Student: The surface this minibinder covers is a set of methionine-rich strands and their neighboring loops on PCu(A)C, a copper chaperone from Pseudomonadota.

The target sequence is: MKALVATAFLASAASLPAWAANVSVTDAWARATMPGQKVSAAYMQIRTDAPARLLSATSPVVPRVEVHEMKMDAGVMRMRQLQAVDLPAGKTVSLEPGGLHIMLMNLPKPIAAGDVIPLTLVIESGGVQQTVEVKAEARAPGKGTMHGH

The starting binder, 86 residues long, is: SEERRHKLRMIKKQLKEARQLQEEAKDDPGTMRFLRRAIKVLRQLRREVDKGEDDKKETFMELFLIKQDLQVVRKKLAKKKAAQQQ

Folding the sequences together gives this model.
């Protein structure tokens, strides 16, 4: 008497791809540091084709990365960490000196001009998170910028 | 201008802070070297602001970065003091 073994195949539902916002990052750069500095900043232009939020940034070469805003408030220039940055659809949101920026903290070594600081942005749109890889080239701050060369 | 005065007040405050931290960091050569460098940069920024030759947005950003570095030094020195007092 032969035993029949029935093999049941469970069909796995394939996950449909989530429609992530198209995210464009341009003009990404970081401040080169003075000797002995343990903090710096990175800047960029971010544009999305759908309403989104920048939730965080990380880097494999920077231990602590935070999103900050610098703003004149009641006659005092203040800097504060933000938990998120709104990215309205179709608008370029600028991270720039004197405004929104990415703080690079606890630097293990100086950032030299020409260094590339890899950043990973976490962006949420429609309840879906995605990561965006950015390469921020270091530039000398201050007077070098005035010479524009 | 009001913005120029604000920058000069920030520089004055940070120079005072850096000099105060030097008194606390006499036995830490690396920290002393950083503080001397920070004072040198703050004096240069003061000269540029006085002449109206500074890049306004970059000056504020640089001053806030130096402020953060001075806070790092302050926390480091406080941690050293706490460890010595066990």
């Amino acid at each position: 008497m032969k035993a029949l073994v029935a093999t049941a195949f469970l069909a796995s539902a394939a996950s449909l791809p989530a429609w992530a916002a198209n995210v464009s990052v341009t003009d990404a750069w970081a401040r080169a540091t003075m000797p002995g500095q343990k903090v710096s900043a990175a800047y960029m232009q971010i544009r999305t084709d759908a309403p989104a939020r920048l939730l965080s940034a990380t880097s494999p070469v920077v231990p602590r990365v935070e999103v900050h805003e610098m703003k004149m408030d009641a006659g005092v220039m203040r800097m504060r960490q933000l938990q998120a940055v709104d990215l309205p659809a179709g608008k370029t949101v600028s991270l720039e000196p004197g405004g929104l920026h990415i703080m690079l903290m606890n630097l293990p070594k100086p950032i030299a001009a020409g260094d590339v600081i890899p950043l990973t942005l976490v962006i949420e749109s429609g309840g879906v998170q995605q990561t965006v890889e950015v390469k921020a080239e270091a530039r000398a701050p201050g007077k070098g910028t005035m010479h524009g060369h | 201008s009001e913005e120029r005065r604000h920058k000069l007040r920030m520089i004055k405050k940070q120079l005072k802070e850096a000099r105060q931290l030097q008194e606390e960091a006499k036995d830490d050569p690396g920290t002393m070297r950083f503080l001397r460098r920070a004072i040198k940069v703050l004096r240069q920024l003061r000269r540029e602001v006085d002449k109206g030759e500074d890049d306004k947005k970059e000056t504020f950003m640089e001053l806030f970065l130096i402020k953060q570095d001075l806070q790092v030094v302050r926390k480091k020195l406080a941690k050293k003091k706490a460890a010595q007092q066990q």

Tutor: Binder helix 3 lies across those strands, with helices 1 and 2 touching the edges of the site. Every structure here, and every verdict on whether binding rises, falls or holds, is computed rather than measured.

Student: Binder F34, in helix 2, rests against target loop residues G36 and Q37. What is your verdict on F34L: a help, a hindrance, or neither?

Tutor: A large predicted hindrance, with no reliable placement on the target. Leucine probably cannot replace the ring's broad contact with the loop.

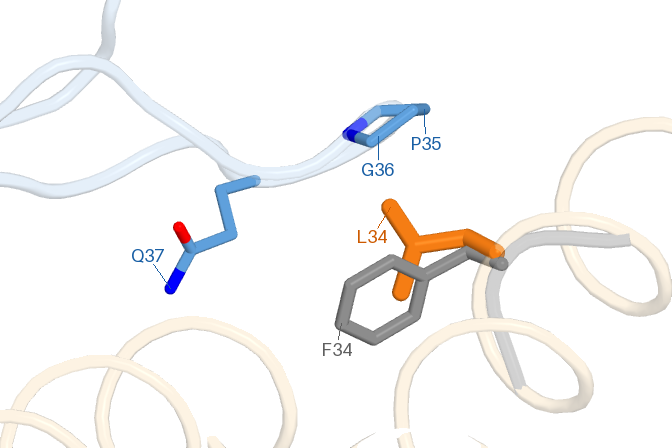
F34L is overlaid on the earlier pose near target P35, G36 and Q37, with the old side chain gray, the new orange and the target blue. These views use one predicted model apiece and draw its polar contacts as dashes; only those that persist from model to model count as bonds in the text.

Student: Binder H6 touches target V76 and M77, hydrogen-bonding to the latter's backbone, while binder E58 salt-bridges target R31 and touches P97. Quick check on H6Q/E58M: gain, loss, or wash?

Tutor: A large predicted loss, leaving the pose uncertain. Methionine cannot keep the salt bridge, but either mutation could be responsible.

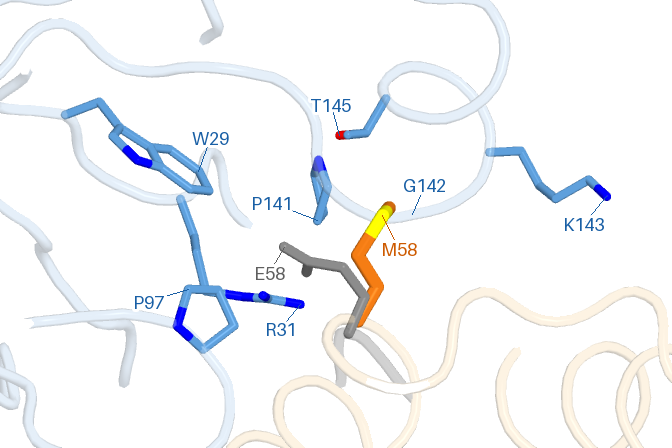
E58M is overlaid on the earlier pose near target R31 and P97.

Student: Binder R9 has no steady partner, and F34 meets the target loop. Is R9K/F34A expected to keep, gain or lose binding?

Tutor: Likely to lose a great deal. No dependable pose emerges, which fits a need for the ring without isolating it.

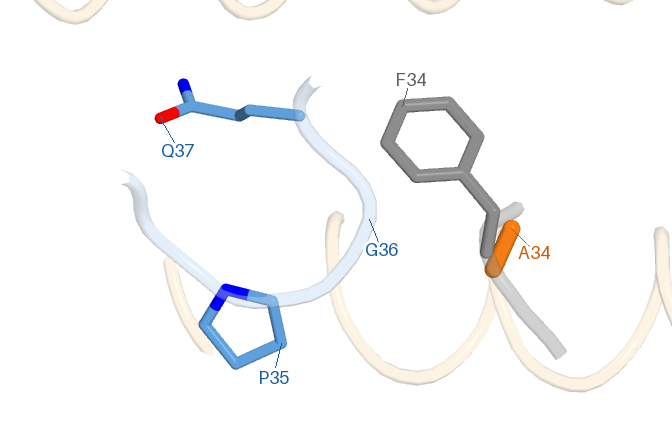
F34A appears beside target P35, G36 and Q37.

Student: F34S/E62I replaces that ring and binder E62's salt bridge to target R31. Does it reduce affinity?

Tutor: Yes, predicted affinity falls sharply. The binder finds no convincing position, perhaps because packing and charge pairing disappear together.

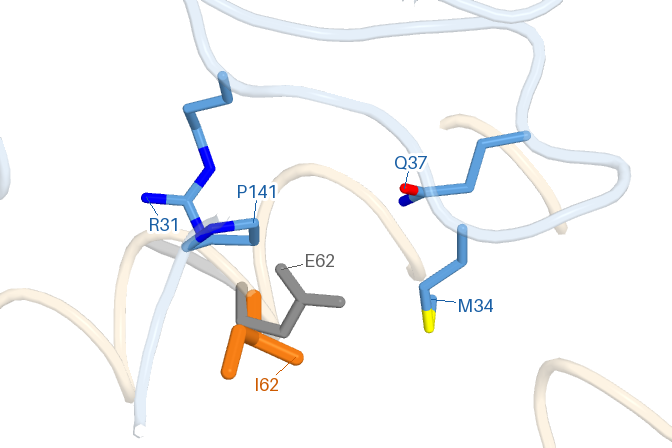
E62I is overlaid on the earlier pose near target R31 and M34.

Student: E53 sits in a binder loop without lasting target contact. Is the binder improved by E53W?

Tutor: It appears not; modelled binding worsens. Tryptophan only grazes target T145, apparently too little to offset binder E58 losing its bridge to target R31.

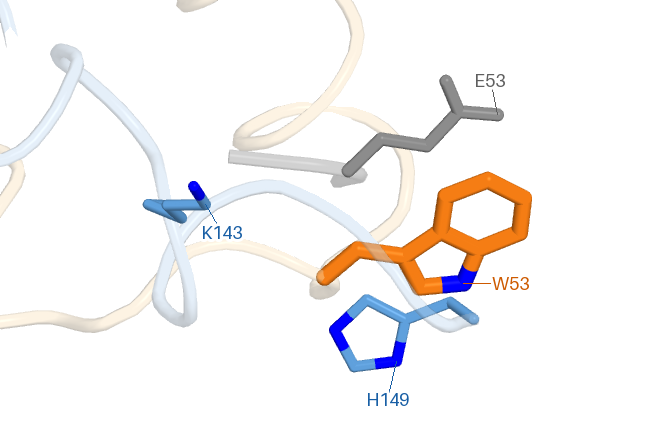
E53W is shown with target K143 and H149.

Student: In binder helix 3, F60 touches target M72 and M77; M61 touches target M70, M79 and H101; and F64 touches target M70 and M77 through M79. Does F60Y/M61L/F64G give the target a stronger partner?

Tutor: No, a far weaker one is predicted, with no trustworthy pose. Glycine removes packing and may loosen the helix, though all three mutations are suspects.

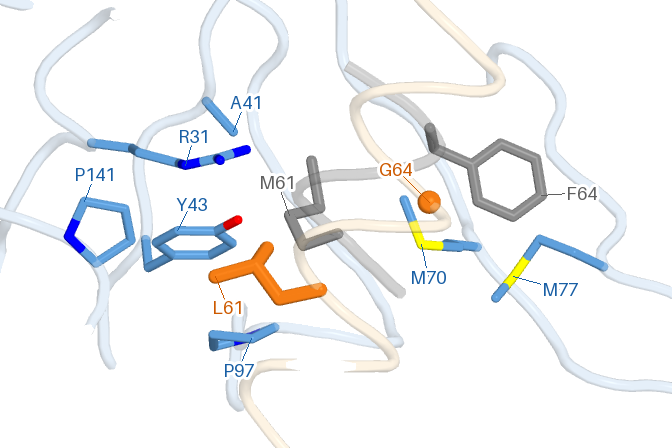
M61L and F64G appear with target Y43, M70 and M77.

Student: So we still build on the start, where binder H6 meets target V76 and M77. Is H6E a help, a hindrance, or neither?

Tutor: A predicted help, making this the best design so far. E6 keeps the hydrogen bond to target M77's backbone and contacts M72 and V76, while binder E2 gains a bond to target G75's backbone. Helix 1 seems better seated.

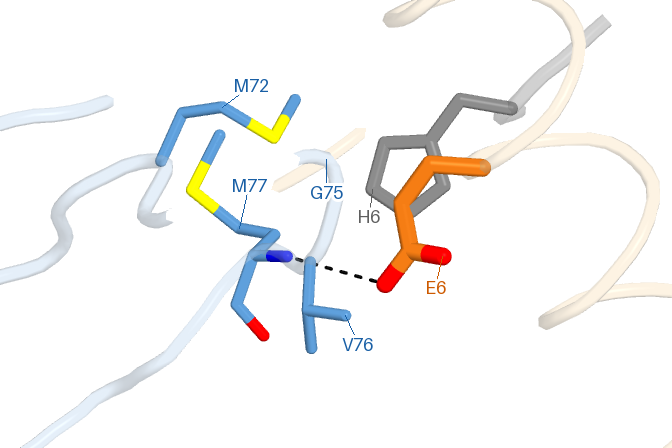
H6E is shown with target M72, G75, V76 and M77.

Student: With H6E carried forward, binder R9 grazes target V76, and binder A38 grazes target M34. R9K/A38L: gain, loss, or wash?

Tutor: A predicted loss. L38 packs against target M34, but K9 has no steady partner and binder M61 loses contact with target R31. The added bulk may disturb the fit nearby.

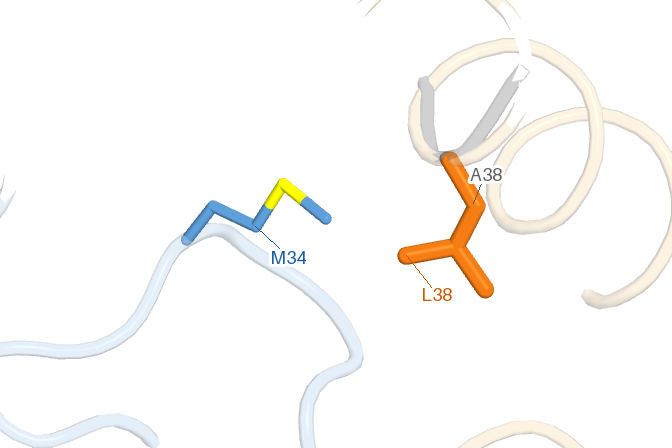
A38L appears beside target M34.

Student: Binder E6 holds target M77's backbone, and binder F34 now touches target M34, G36 and Q37. Should E6D/F34H keep, gain or lose binding?

Tutor: It is predicted to lose heavily, without a settled pose. Aspartate may be too short, or histidine too polar to replace phenylalanine.

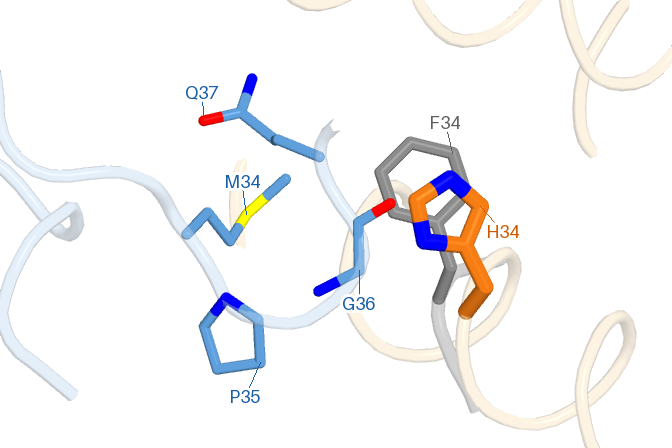
F34H is overlaid on the earlier pose near target M34 through Q37.

Student: Binder E48, in helix 2, just brushes target G144. Does E48Q reduce affinity?

Tutor: No, predicted affinity seems steady. Glutamine brushes the same residue, so this charge probably matters little. The mutation is not kept.

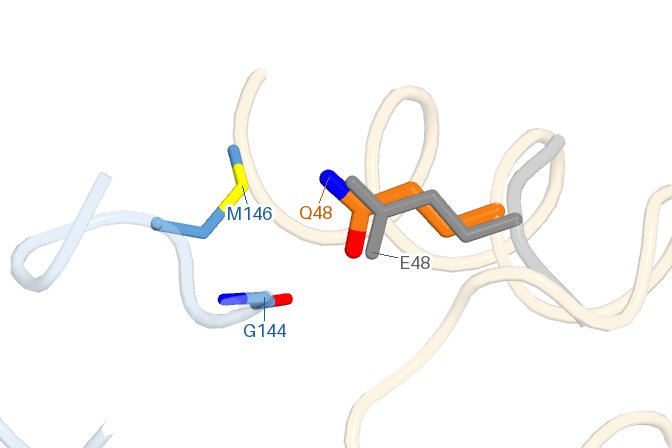
E48Q is shown with target G144 and M146.

Student: Binder R9 skims target V76, and binder R37 leans on target P35. Is the design improved by R9L/R37E?

Tutor: Apparently not; computed binding hardly changes, and neither mutation stays. L9 makes no stable contact and E37 only grazes target M34, suggesting neither arginine is essential.

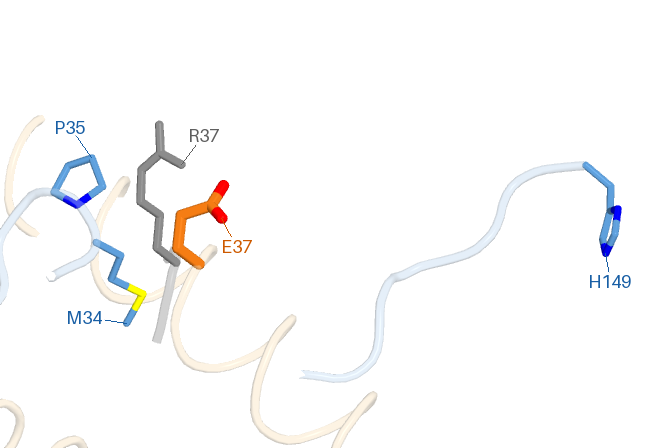
R37E appears with target M34 and P35.

Student: Binder M61 lies against target R31, Y43, M70 and H101. Does M61L alone make a stronger partner than the best design so far?

Tutor: No, a much weaker one in the prediction. Leucine still touches target Y43, M70 and H101, but the pose shifts and binder K57 loses its salt bridge to target E96. A branched side chain seems to fit poorly where flexible methionine sits.

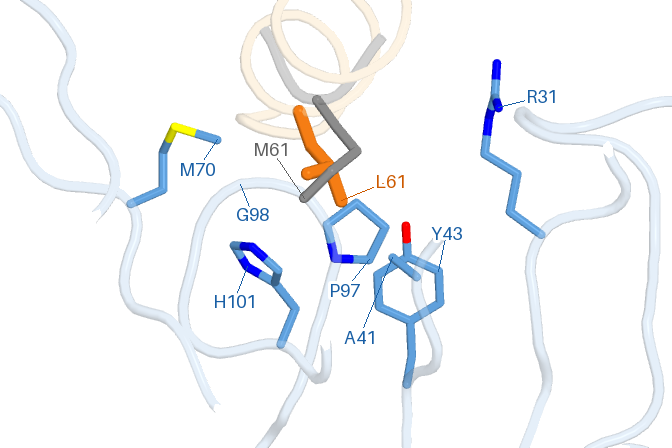
M61L is shown among target R31, Y43, M70 and H101.

Student: Binder F64 covers target M70, M77, R78 and M79, while binder V72 has no regular partner. Your verdict on F64M/V72I?

Tutor: A predicted help, and both carry forward. M64 retains target M70, R78 and M79, and I72 reaches target K38. Pliable packing among methionines may contribute, as may isoleucine's extra reach.

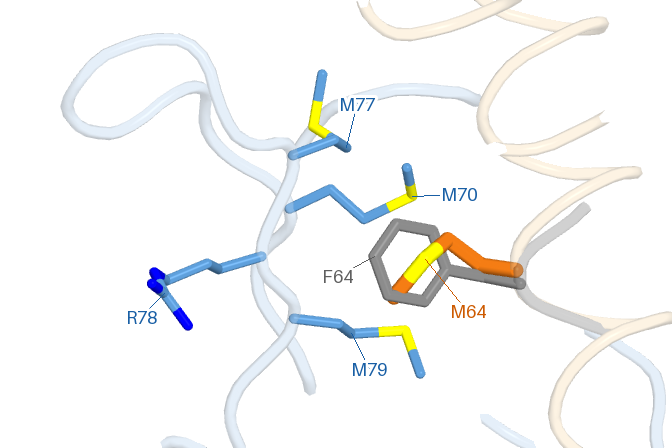
F64M appears with target M70, M77, R78 and M79.

Student: Binder G30 lacks steady contact, M61 now touches target M70, P97 and H101, and binder D69 hydrogen-bonds to target Q37 and K38's backbone. G30E/M61Q/D69S: gain, loss, or wash?

Tutor: A predicted gain, so all three stay. E30 salt-bridges target K38. Q61, unbranched like methionine, keeps the packing and adds hydrogen bonds to target Y43 and G98's backbone. These plausibly outweigh S69's fainter contacts, though no mutation earns separate credit.

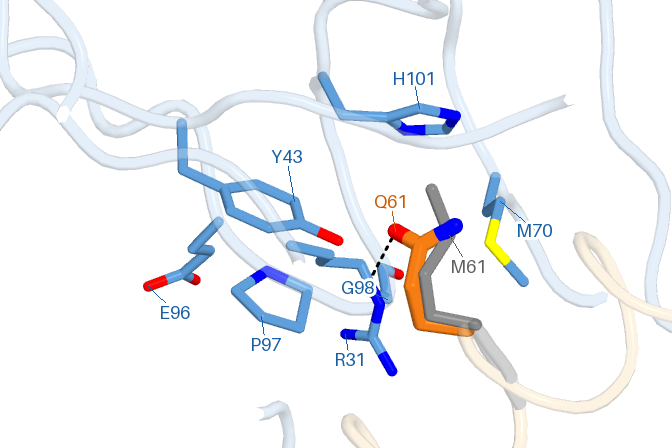
M61Q is shown among target Y43, M70, G98 and H101.

Student: Binder E30 pairs with target K38, and binder L65 nestles against target R31, S40, A41 and M103. Is E30A/L65R expected to keep, gain or lose binding?

Tutor: Likely to lose a lot. A30 gives up the bridge, and R65, despite bonding to target Y43, puts positive charge beside target R31. Both effects probably hurt.

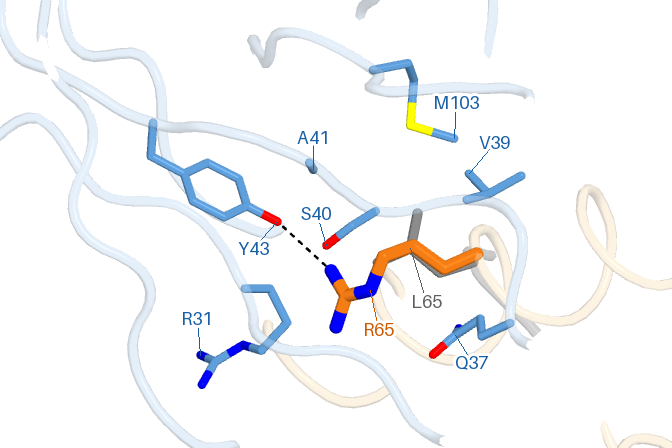
L65R appears with target R31, S40, Y43 and M103.

Student: Binder E58 bridges to target R31 and bonds to G142's backbone, while binder Q68 touches target V39 and M79. Does E58D/Q68I reduce affinity?

Tutor: No, predicted affinity increases, and both are kept. D58 preserves those polar links with a shorter side chain, and I68 offers the same two nonpolar neighbors a hydrophobic partner. Either could explain the gain.

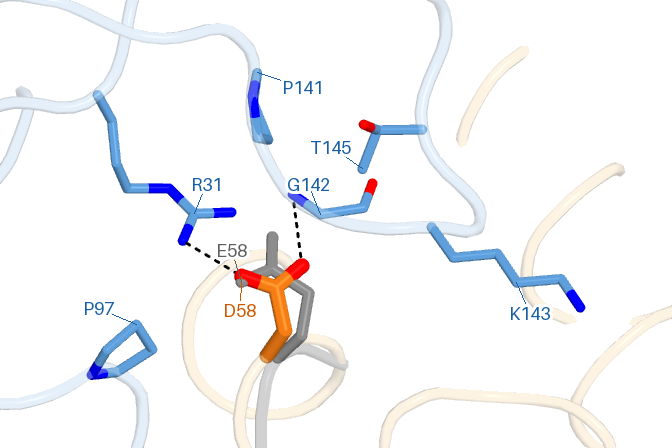
E58D is shown with target R31 and G142.

Student: Binder K40, in helix 2, makes no sustained target contact. Is the binder improved by K40F?

Tutor: It appears not; predicted binding is about level, so lysine stays. The ring finds no steady partner either, which probably explains it.

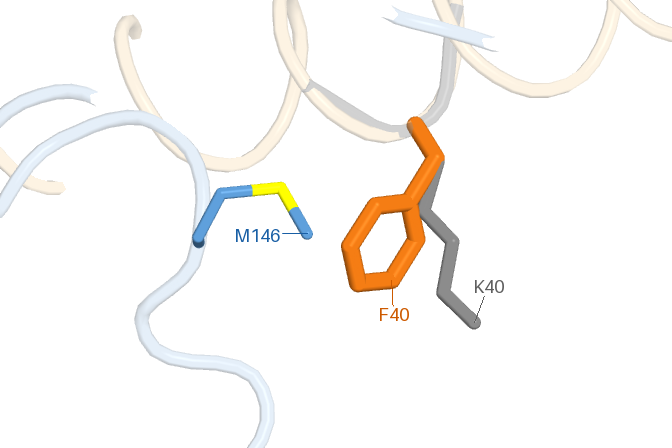
K40F appears with target M146.

Student: Binder E6 holds target M72, V76 and M77; binder E30 pairs with target K38; and binder F34 covers target M34, G36 and Q37. Does E6A/E30D/F34V make a stronger partner?

Tutor: No, a weaker one is predicted. A6 loses the backbone bond, D30 loses the bridge, and V34 keeps only target G36. All three may simply be too short.

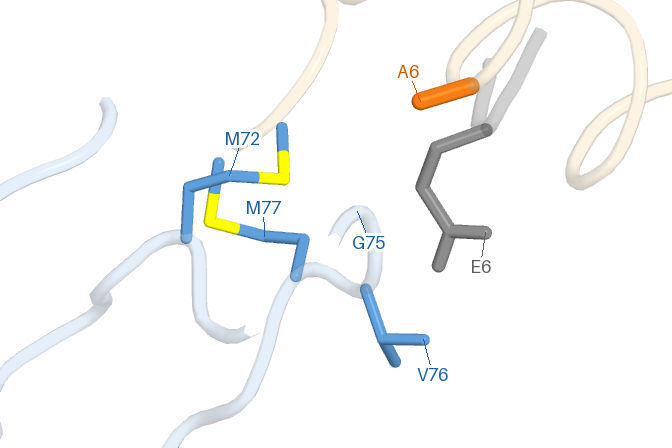
E6A is shown with target M72, G75, V76 and M77.

Student: Binder E2 bonds to target G75's backbone, binder E30 bridges to target K38, and binder L65 touches target S40 and M103. Is E2S/E30L/L65V a help, a hindrance, or neither?

Tutor: A predicted hindrance. S2 and V65 make only glancing contacts, while L30 trades the bridge for packing against target P35 and G36, apparently too little compensation.

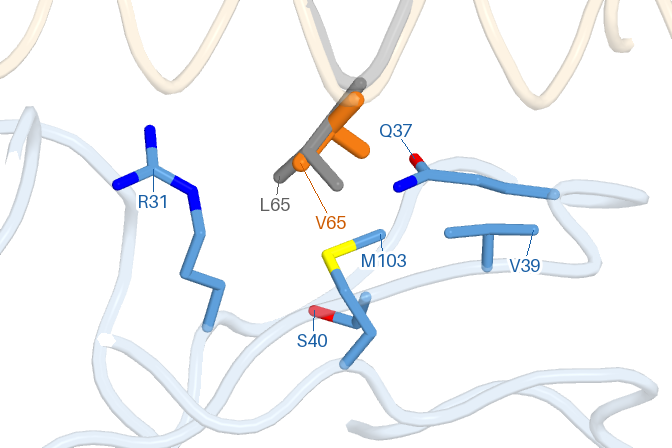
L65V appears with target R31, V39, S40 and M103.

Student: Which design is best overall?

Tutor: The one carrying H6E/G30E/E58D/M61Q/F64M/Q68I/D69S/V72I. It has a confidently modelled interface and is predicted to bind far better than the start.

Its sequence is: SEERREKLRMIKKQLKEARQLQEEAKDDPETMRFLRRAIKVLRQLRREVDKGEDDKKDTFQELMLIKISLQIVRKKLAKKKAAQQQ

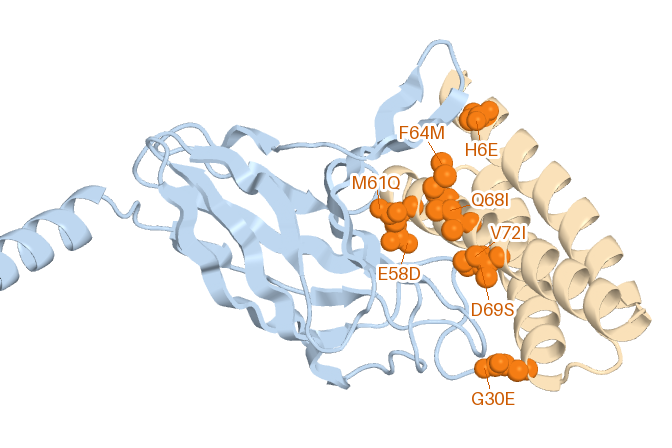
The whole final complex shows the target pale blue, the binder pale orange, and side chains differing from the start as orange spheres.

Student: What does this target want from a binder?

Tutor: The predictions favor a hydrophobic face on helix 3, with binder F60, M64, L65 and I68 covering the target's methionines and V39. Beside it, they favor matched charges: binder D58 and E62 at target R31, binder K57 at target E96, and binder E30 at target K38. They also favor glutamates at binder positions 2 and 6 reaching the target backbone, phenylalanine at 34 against the loop, and an unbranched side chain such as glutamine at 61.

They disfavor replacing binder F34 and putting leucine at 61. Less certainly, because those mutations come in groups, they disfavor glycine at 64, positive charge at 65, removing the acids facing target R31, and shortening side chains until they miss their partners.